The target is a glutamyl-tRNA amidotransferase from Myxococcota, possibly a single domain of it.

Target sequence: MALIETIMKDLKEAMKAKDLVARDTLRMLKAAMTEAEMAKESKLSEDEEMQVLTRAVKTRKESAQQYDEGGRPELAEKERAEVAVIQRYLPKPMSEDEVRAAMKGLAEELGLESKKQMGQLISATMERYRGQVEGRTASRLAGEILS

Starting nanobody, numbered sequentially along the chain: EVQLLESGGGEVQPGGSLRLSCAASGFTFSKALMSWYRQAPGKQREWVSTILPDGNTYYAESVKGRFTISRDNAKNTLYLQMSSLRAEDTAVYYCAAAASLNDDDDFETGYFIFYWGQGTLVTVKP

Here is the predicted structure of the unmutated complex.
């Protein structure tokens, strides 16, 4: 199911449940996705969808900080609740065990055995599992996996 | 908007040298993992070199000792100094960046998106 179709389905469920934070957040995501598709005149790639989601998170985190600094913690909390809704659609982070297993498989696939090849393993991991793996985790595990 | 713009490609004779540049914008360059890849005609894209945010560098065996990757964080620019070029180095060279989803907490709290440049052609005459 395409991401925008999932957002629309969940918007309908949020409306039925009277979940105002989810409803308002999902309306804004739907609008942002539609605007990006219109500007491109075609469907978004997965990376482009992820950019829309991450921009929405960044904007709300910035607003939350400004509200905290301005003595408006109730508005900051509202922004953070919206961030939590948006994060549902970002790729789920892999656990360290999942990353380790994936990187071992990738090293076997690419024939990587030596720490001299850490850069290749890290780069391939970041490309294949983009949005799911932290760079620090990939760097550390590459050193543990390779001799 | 992330942009990676390669330049410095061209024609050279065997044994010659070229310096590729990649101008980066739209992310915190100093915290990104930066790589060069290349794709020869009719071949799959292959990894060439990587430089980590901490400055550690790595090279494909086929280019080790001939190519040097470097970065200038003040200019947001990645470089590939190529020397002792051979016909088999002929390819389109791509700049690549793994940059954080969260600009203010890059390496510790964010997940990376992987971005590609448009490529610059390097031709080493037979």

All structures and outcomes described here come from computational prediction, and none has been measured.

Trial 1 makes two substitutions in the binder's CDR3 loop, phenylalanine 112 to tryptophan and tyrosine 115 to arginine. The model cannot place the starting nanobody reliably on the target, so neither old residue has contacts that can be named. The variant ranks lower, and the starting design remains the parent. With a larger aromatic ring and an added positive charge, the binder's placement is still uncertain, and the loss cannot be assigned to either substitution.

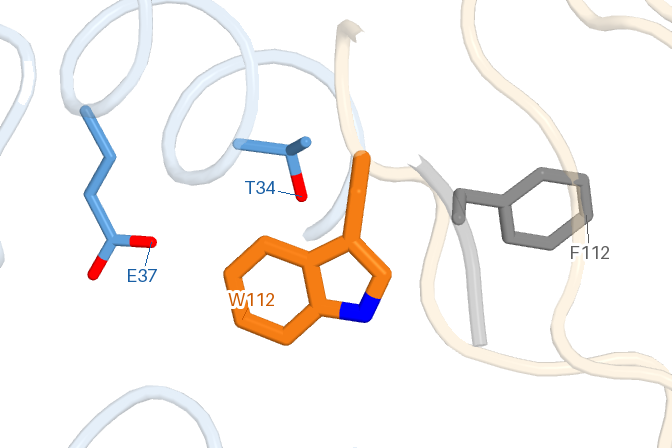
Phenylalanine 112 to tryptophan near target Thr34 and Glu37, with the parent laid onto the variant's pose, the old side chain in gray, the new one in orange and target residues in blue. Here and below, any dashes link polar atoms that lie close in one sampled model; the text follows the consensus of the predictions, so the two can differ.

Trial 2 changes the binder's tyrosine 115 to asparagine on its own, again with no established partner for the tyrosine. Predicted affinity is lower, and the substitution is dropped. The variant has no dependable pose to explain this. The aromatic ring may do something for the loop or the interface that a small amide cannot.

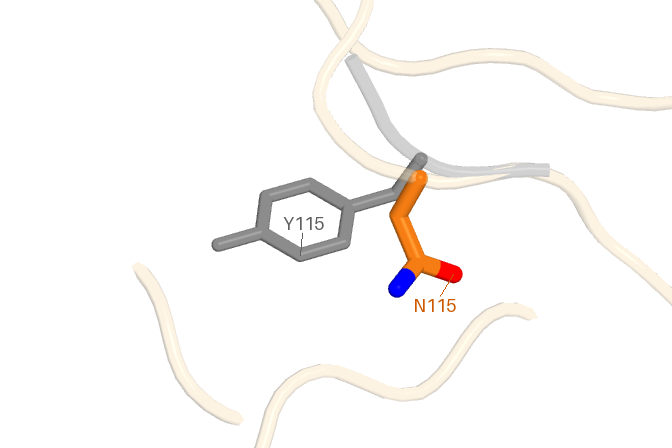
Tyrosine 115 to asparagine, with the parent laid onto the variant's pose and no target residue near enough to be drawn.

In trial 3, two hydrophobic CDR3 residues with undefined contacts become polar: leucine 101 to glutamine and phenylalanine 114 to arginine. The predicted effect is negative, so the parent stays. The model still finds no convincing arrangement of the complex, and this trial alone cannot separate the two substitutions.

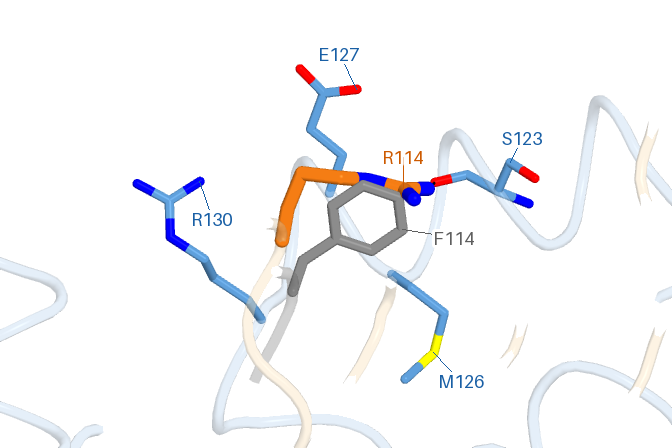
Phenylalanine 114 to arginine, shown with target Ser123, Met126, Glu127 and Arg130.

Trial 4 takes the binder's phenylalanine 114 to lysine, with the ring's partners in the parent still unknown. By the model, this variant is less likely to bind, and it is set aside. No contacts can be trusted for the lysine either. Since both variants with a positive charge at 114 rank below the parent, a reasonable inference is that the position prefers a hydrophobic side chain to a long, charged one.

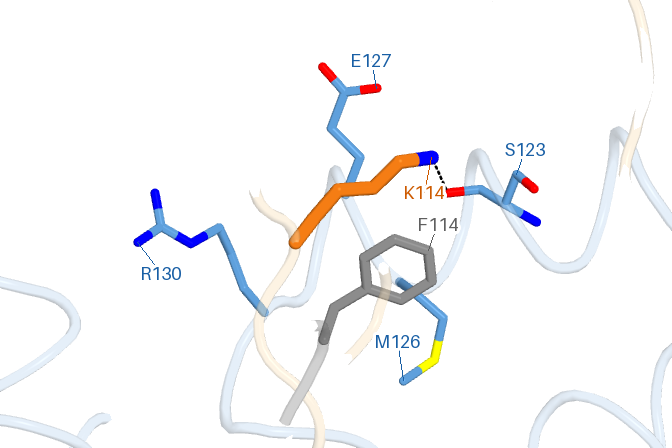
Phenylalanine 114 to lysine, shown with target Ser123, Met126, Glu127 and Arg130.

Trial 5 isolates the binder's leucine 101 to glutamine, replacing a side chain that has no assigned contacts with a polar one of similar size. The ranking is essentially unchanged, and the parent keeps its leucine. The pose remains unresolved. Because glutamine is about neutral alone, the loss in trial 3 more probably comes from Arg114.

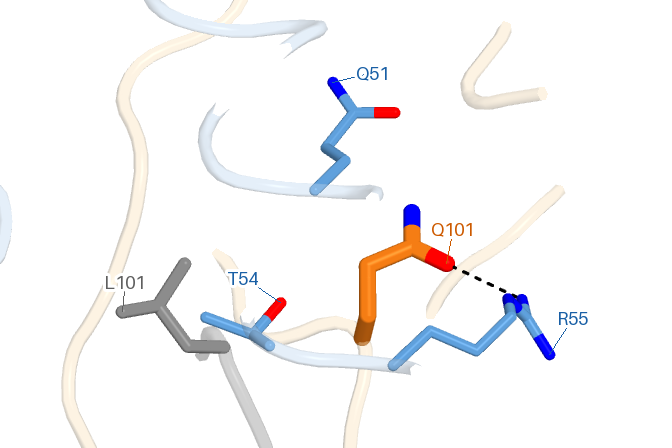
Leucine 101 to glutamine near target Gln51, Thr54 and Arg55, with the parent superimposed on the variant's pose.

Trial 6 puts charges into the middle of CDR3, changing phenylalanine 107 to aspartate and glycine 110 to arginine. What the old residues touch is undetermined. Predicted affinity falls, and neither substitution is kept. There is no reliable complex to interpret, but either change could disturb the loop: aspartate replaces a ring and lengthens an existing acidic run, while arginine restricts the backbone more than glycine does.

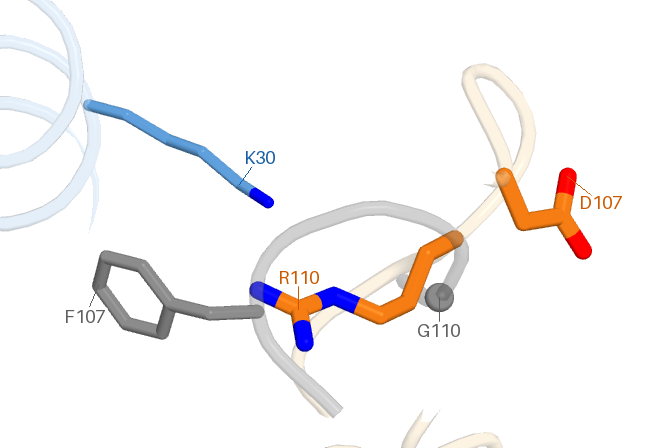
Phenylalanine 107 to aspartate and glycine 110 to arginine, with target Lys30 drawn and the parent laid onto the variant's pose.

Trial 7 pairs leucine 52 to proline in CDR2 with phenylalanine 112 to glutamate in CDR3, both at positions without known target partners. The pair ranks below the parent and is discarded. The binder's position stays uncertain, so contacts offer no explanation. Proline might strain CDR2, or the already acidic CDR3 might tolerate another carboxylate poorly.

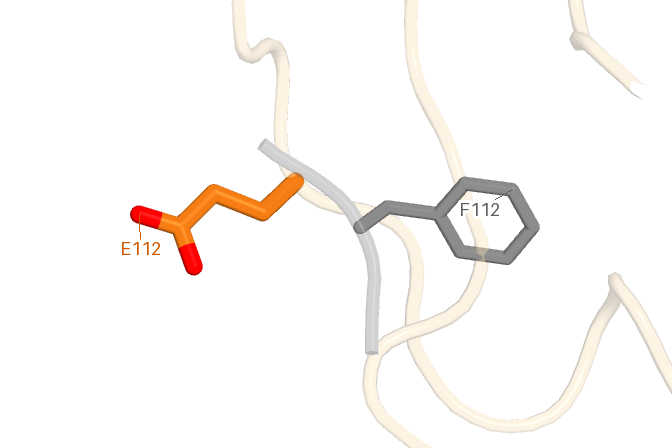
Phenylalanine 112 to glutamate, with the parent superimposed on the variant's pose and no target residue within drawing range.

Trial 8 alters the flexibility of CDR3 through alanine 98 to glycine and phenylalanine 112 to proline. Neither old residue can be located against the target. The predicted effect is negative, and the starting design is still the parent. Glycine loosens a backbone and proline stiffens it, but without a trustworthy pose it is unclear which matters here.

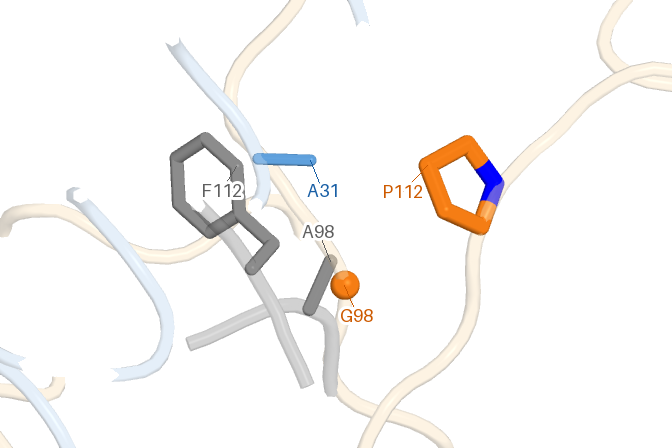
Phenylalanine 112 to proline and alanine 98 to glycine, with target Ala31 drawn and the parent laid onto the variant's pose.

Trial 9 combines phenylalanine 112 to proline with phenylalanine 114 to leucine, replacing two CDR3 rings whose contacts are undefined. Predicted affinity is far higher, and this variant becomes the parent. The model now settles on a pose. The binder's Pro112 lies against target Met126 and Gly135, and its backbone forms a hydrogen bond with that of target Gly131. The binder's Leu114 rests on target Glu127.

Proline may hold CDR3 in a shape that fits where a target helix runs into a loop, while leucine supplies a compact hydrophobic surface beside it. The gain belongs to the pair, however. The same proline is part of a lower-ranked variant in trial 8, so it may need Leu114, or Gly98 may cancel its benefit there.

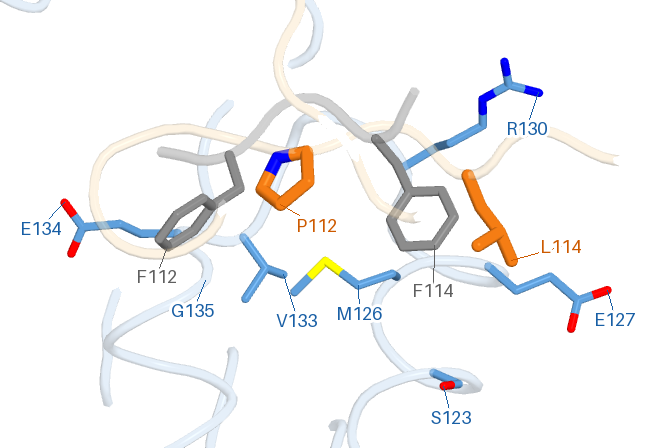
Phenylalanine 112 to proline and phenylalanine 114 to leucine, among target Ser123, Met126, Glu127, Arg130, Val133, Glu134 and Gly135.

Trial 10 changes asparagine 102 to aspartate in CDR3. In the parent, the asparagine only grazes target Thr54. The variant ranks higher and becomes the parent, carrying Asp102 forward along with Pro112 and Leu114. The aspartate forms a salt bridge with target Lys61. Asparagine and aspartate are nearly the same size and shape, so the likely source of the gain is the negative charge, which pairs with the lysine without needing more room.

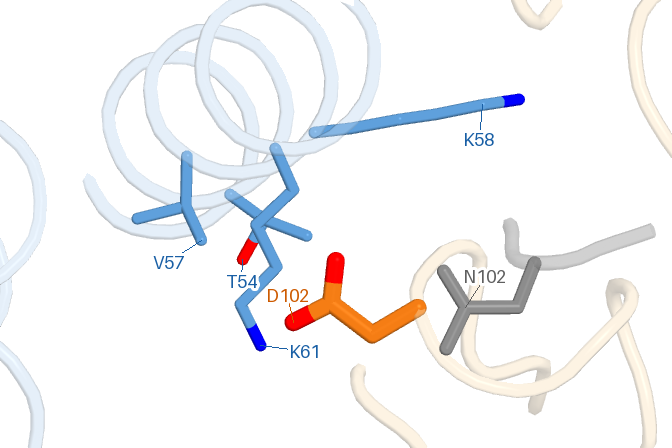
Asparagine 102 to aspartate near target Thr54, Val57, Lys58 and Lys61, with the preceding parent laid onto the variant's pose.

Trial 11 changes the binder's phenylalanine 107 to valine and leucine 114 to tyrosine. In the current parent, Phe107 sits against target Ile122, Met126 and Gly135 and shares a backbone hydrogen bond with that glycine. Leu114 touches target Met126 and Glu127, and its backbone is hydrogen bonded to target Gln51. By the model, the variant is much less likely to bind, and the parent is retained.

Val107 makes no consistent contact with the target, whereas Tyr114 lies along target Met126, Glu127 and Arg130. Elsewhere, the binder's Pro112 loses its packing against target Gly135, and framework Trp116 loses both its hydrogen bond and its packing with target Asp47. Binder Ser35 gains a hydrogen bond to target Ser123. Valine is plausibly too short to cover the hydrophobic patch under Phe107, but the bulkier tyrosine could also displace its neighbors, so either substitution may contribute.

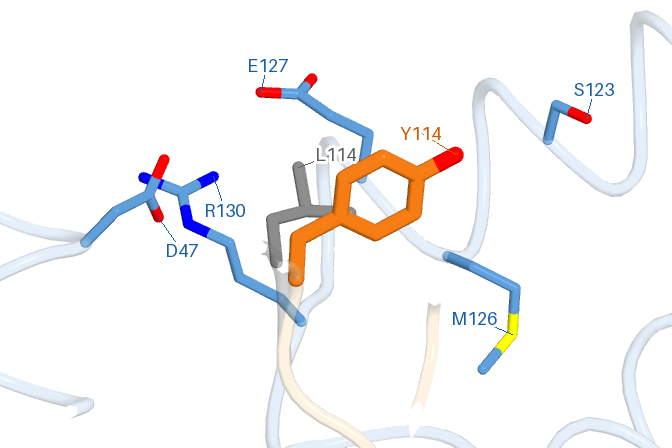
Leucine 114 to tyrosine, shown with target Asp47, Ser123, Met126, Glu127 and Arg130.

Trial 12 makes one substitution in the binder, proline 112 to serine. The proline contacts target Met126 and Gly135 and bonds through its backbone to target Gly131. The predicted effect is strongly negative, so proline stays. With serine, the model can no longer place the binder with confidence. This isolates the importance of Pro112 in this parent. Serine could in principle make the same backbone hydrogen bond, which suggests that what counts is the proline ring, through its restraint on the loop, its compact nonpolar surface or both.

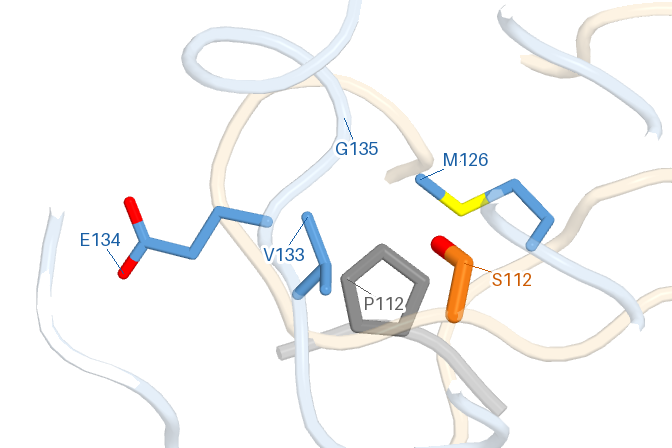
Proline 112 to serine, shown with target Met126, Val133, Glu134 and Gly135.

Trial 13 joins leucine 33 to threonine in CDR1 with tyrosine 111 to leucine in CDR3. Leu33 makes only glancing contact with target Ile122 and Ser123, while Tyr111 spreads across target Pro93 and the loop residues Gly131, Gln132, Val133 and Glu134. Predicted affinity is much lower, and both substitutions are dropped. The variant has no reliable pose from which to read new contacts. Loss of the tyrosine is the more obvious suspect, since leucine cannot reproduce its broad, flat surface. An effect of Thr33, perhaps on how the binder's own loops pack, cannot be excluded.

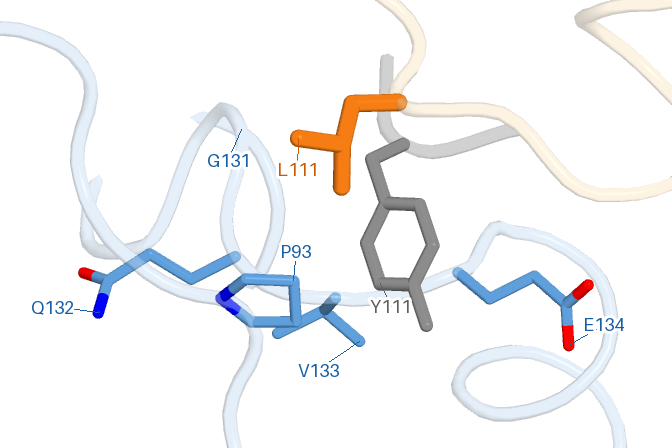
Tyrosine 111 to leucine near target Pro93, Gly131, Gln132, Val133 and Glu134, with the variant laid onto the parent's pose.

Trial 14 swaps two aromatic residues for branched ones: tyrosine 58 to threonine in CDR2 and phenylalanine 107 to isoleucine in CDR3. Tyr58 leans on target Lys116, Met118 and Gly119, and Phe107 covers target Ile122, Met126 and Gly135. The variant ranks far lower, leaving the parent in place.

Thr58 reaches only target Lys116. Ile107 preserves the backbone hydrogen bond with target Gly135 but loses the ring's packing. New contacts appear elsewhere, with binder Leu33 against target Ile122, binder Ser35 hydrogen bonded to target Ser123, and binder Arg45 in a salt bridge with target Glu127, yet they do not make up the difference. Lost aromatic packing is the probable cause, although its division between the two positions is unknown. As with valine in trial 11, a smaller hydrophobic side chain at 107 does not reproduce the contacts of phenylalanine.

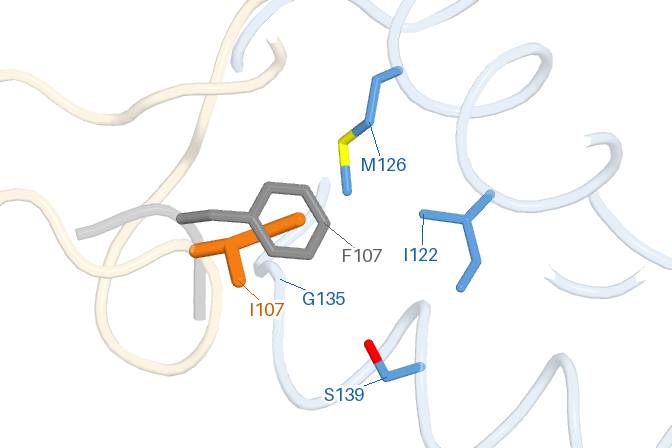
Phenylalanine 107 to isoleucine, shown with target Ile122, Met126, Gly135 and Ser139.

Trial 15 changes the binder's aspartate 102 to asparagine and proline 112 to tyrosine. Asp102 holds the salt bridge to target Lys61, while Pro112 fits against target Met126 and Gly135 and bonds to the backbone of target Gly131. The model makes this variant far less likely to bind, and it is not carried forward. Its placement on the target is uncertain. Restoring asparagine undoes the substitution favored in trial 10 and presumably accounts for part of the loss. Tyrosine probably adds to it, as no variant lacking proline at 112 reaches a dependable pose.

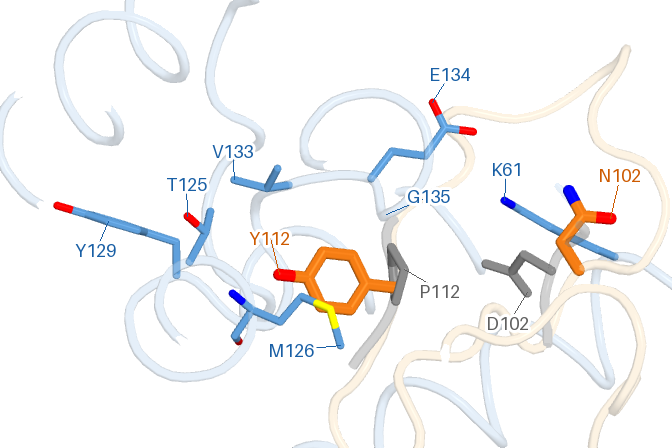
Proline 112 to tyrosine and aspartate 102 to asparagine, among target Lys61, Thr125, Met126, Tyr129, Val133, Glu134 and Gly135.

The best design overall is the one from trial 10, which carries asparagine 102 to aspartate, phenylalanine 112 to proline and phenylalanine 114 to leucine. It ranks far higher than the starting nanobody, although the model is only moderately confident of its interface.

Final sequence: EVQLLESGGGEVQPGGSLRLSCAASGFTFSKALMSWYRQAPGKQREWVSTILPDGNTYYAESVKGRFTISRDNAKNTLYLQMSSLRAEDTAVYYCAAAASLDDDDDFETGYPILYWGQGTLVTVKP

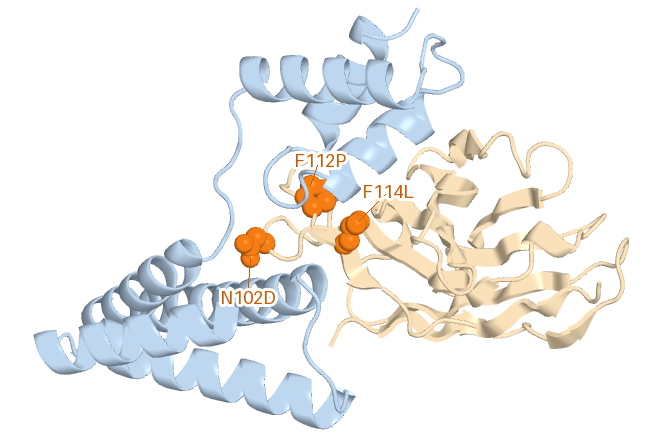
The whole final complex, with the target in pale blue, the binder in pale orange and the side chains that differ from the start as orange spheres.

The predictions favor a binder whose CDR3 fits closely against target Met126 and the stretch from Gly131 to Arg136. Much of this fit is backbone to backbone: binder Phe107 and Gly110 bond to target Gly135, binder Glu108 to target Arg136, and binder Pro112 to target Gly131. Loop shape is therefore likely to matter alongside side-chain chemistry. The best-supported choices, each tested by a single substitution, are proline at binder position 112 and a negative charge at 102, facing target Lys61. The model also favors a compact hydrophobic residue such as leucine at 114, and aromatic rings at 107, 111 and 58, though that evidence comes mostly from paired substitutions.

Around this core, binder Leu101 meets target Lys58, Ile113 lies on target Met50, Gln51 and Thr54, and Tyr115 touches target Gln51. Thr50 in CDR2 forms a hydrogen bond with target Ser123. The binder's framework takes part too, with Trp116 at target Asp47, Tyr37 at target Glu127, Trp47 at target Gln120 and Ser123, and Glu1 paired with target Arg55. None of these surrounding positions is varied once the pose is established, so their individual worth is uncertain.

The predictions argue against replacing the binder's Pro112, removing the charge at 102, or trading the interface aromatics for smaller branched side chains. In the starting background they also disfavor a positive charge at 114 and asparagine in place of Tyr115. New contacts elsewhere on the binder do not restore predicted affinity in any variant that loses the packing at Phe107.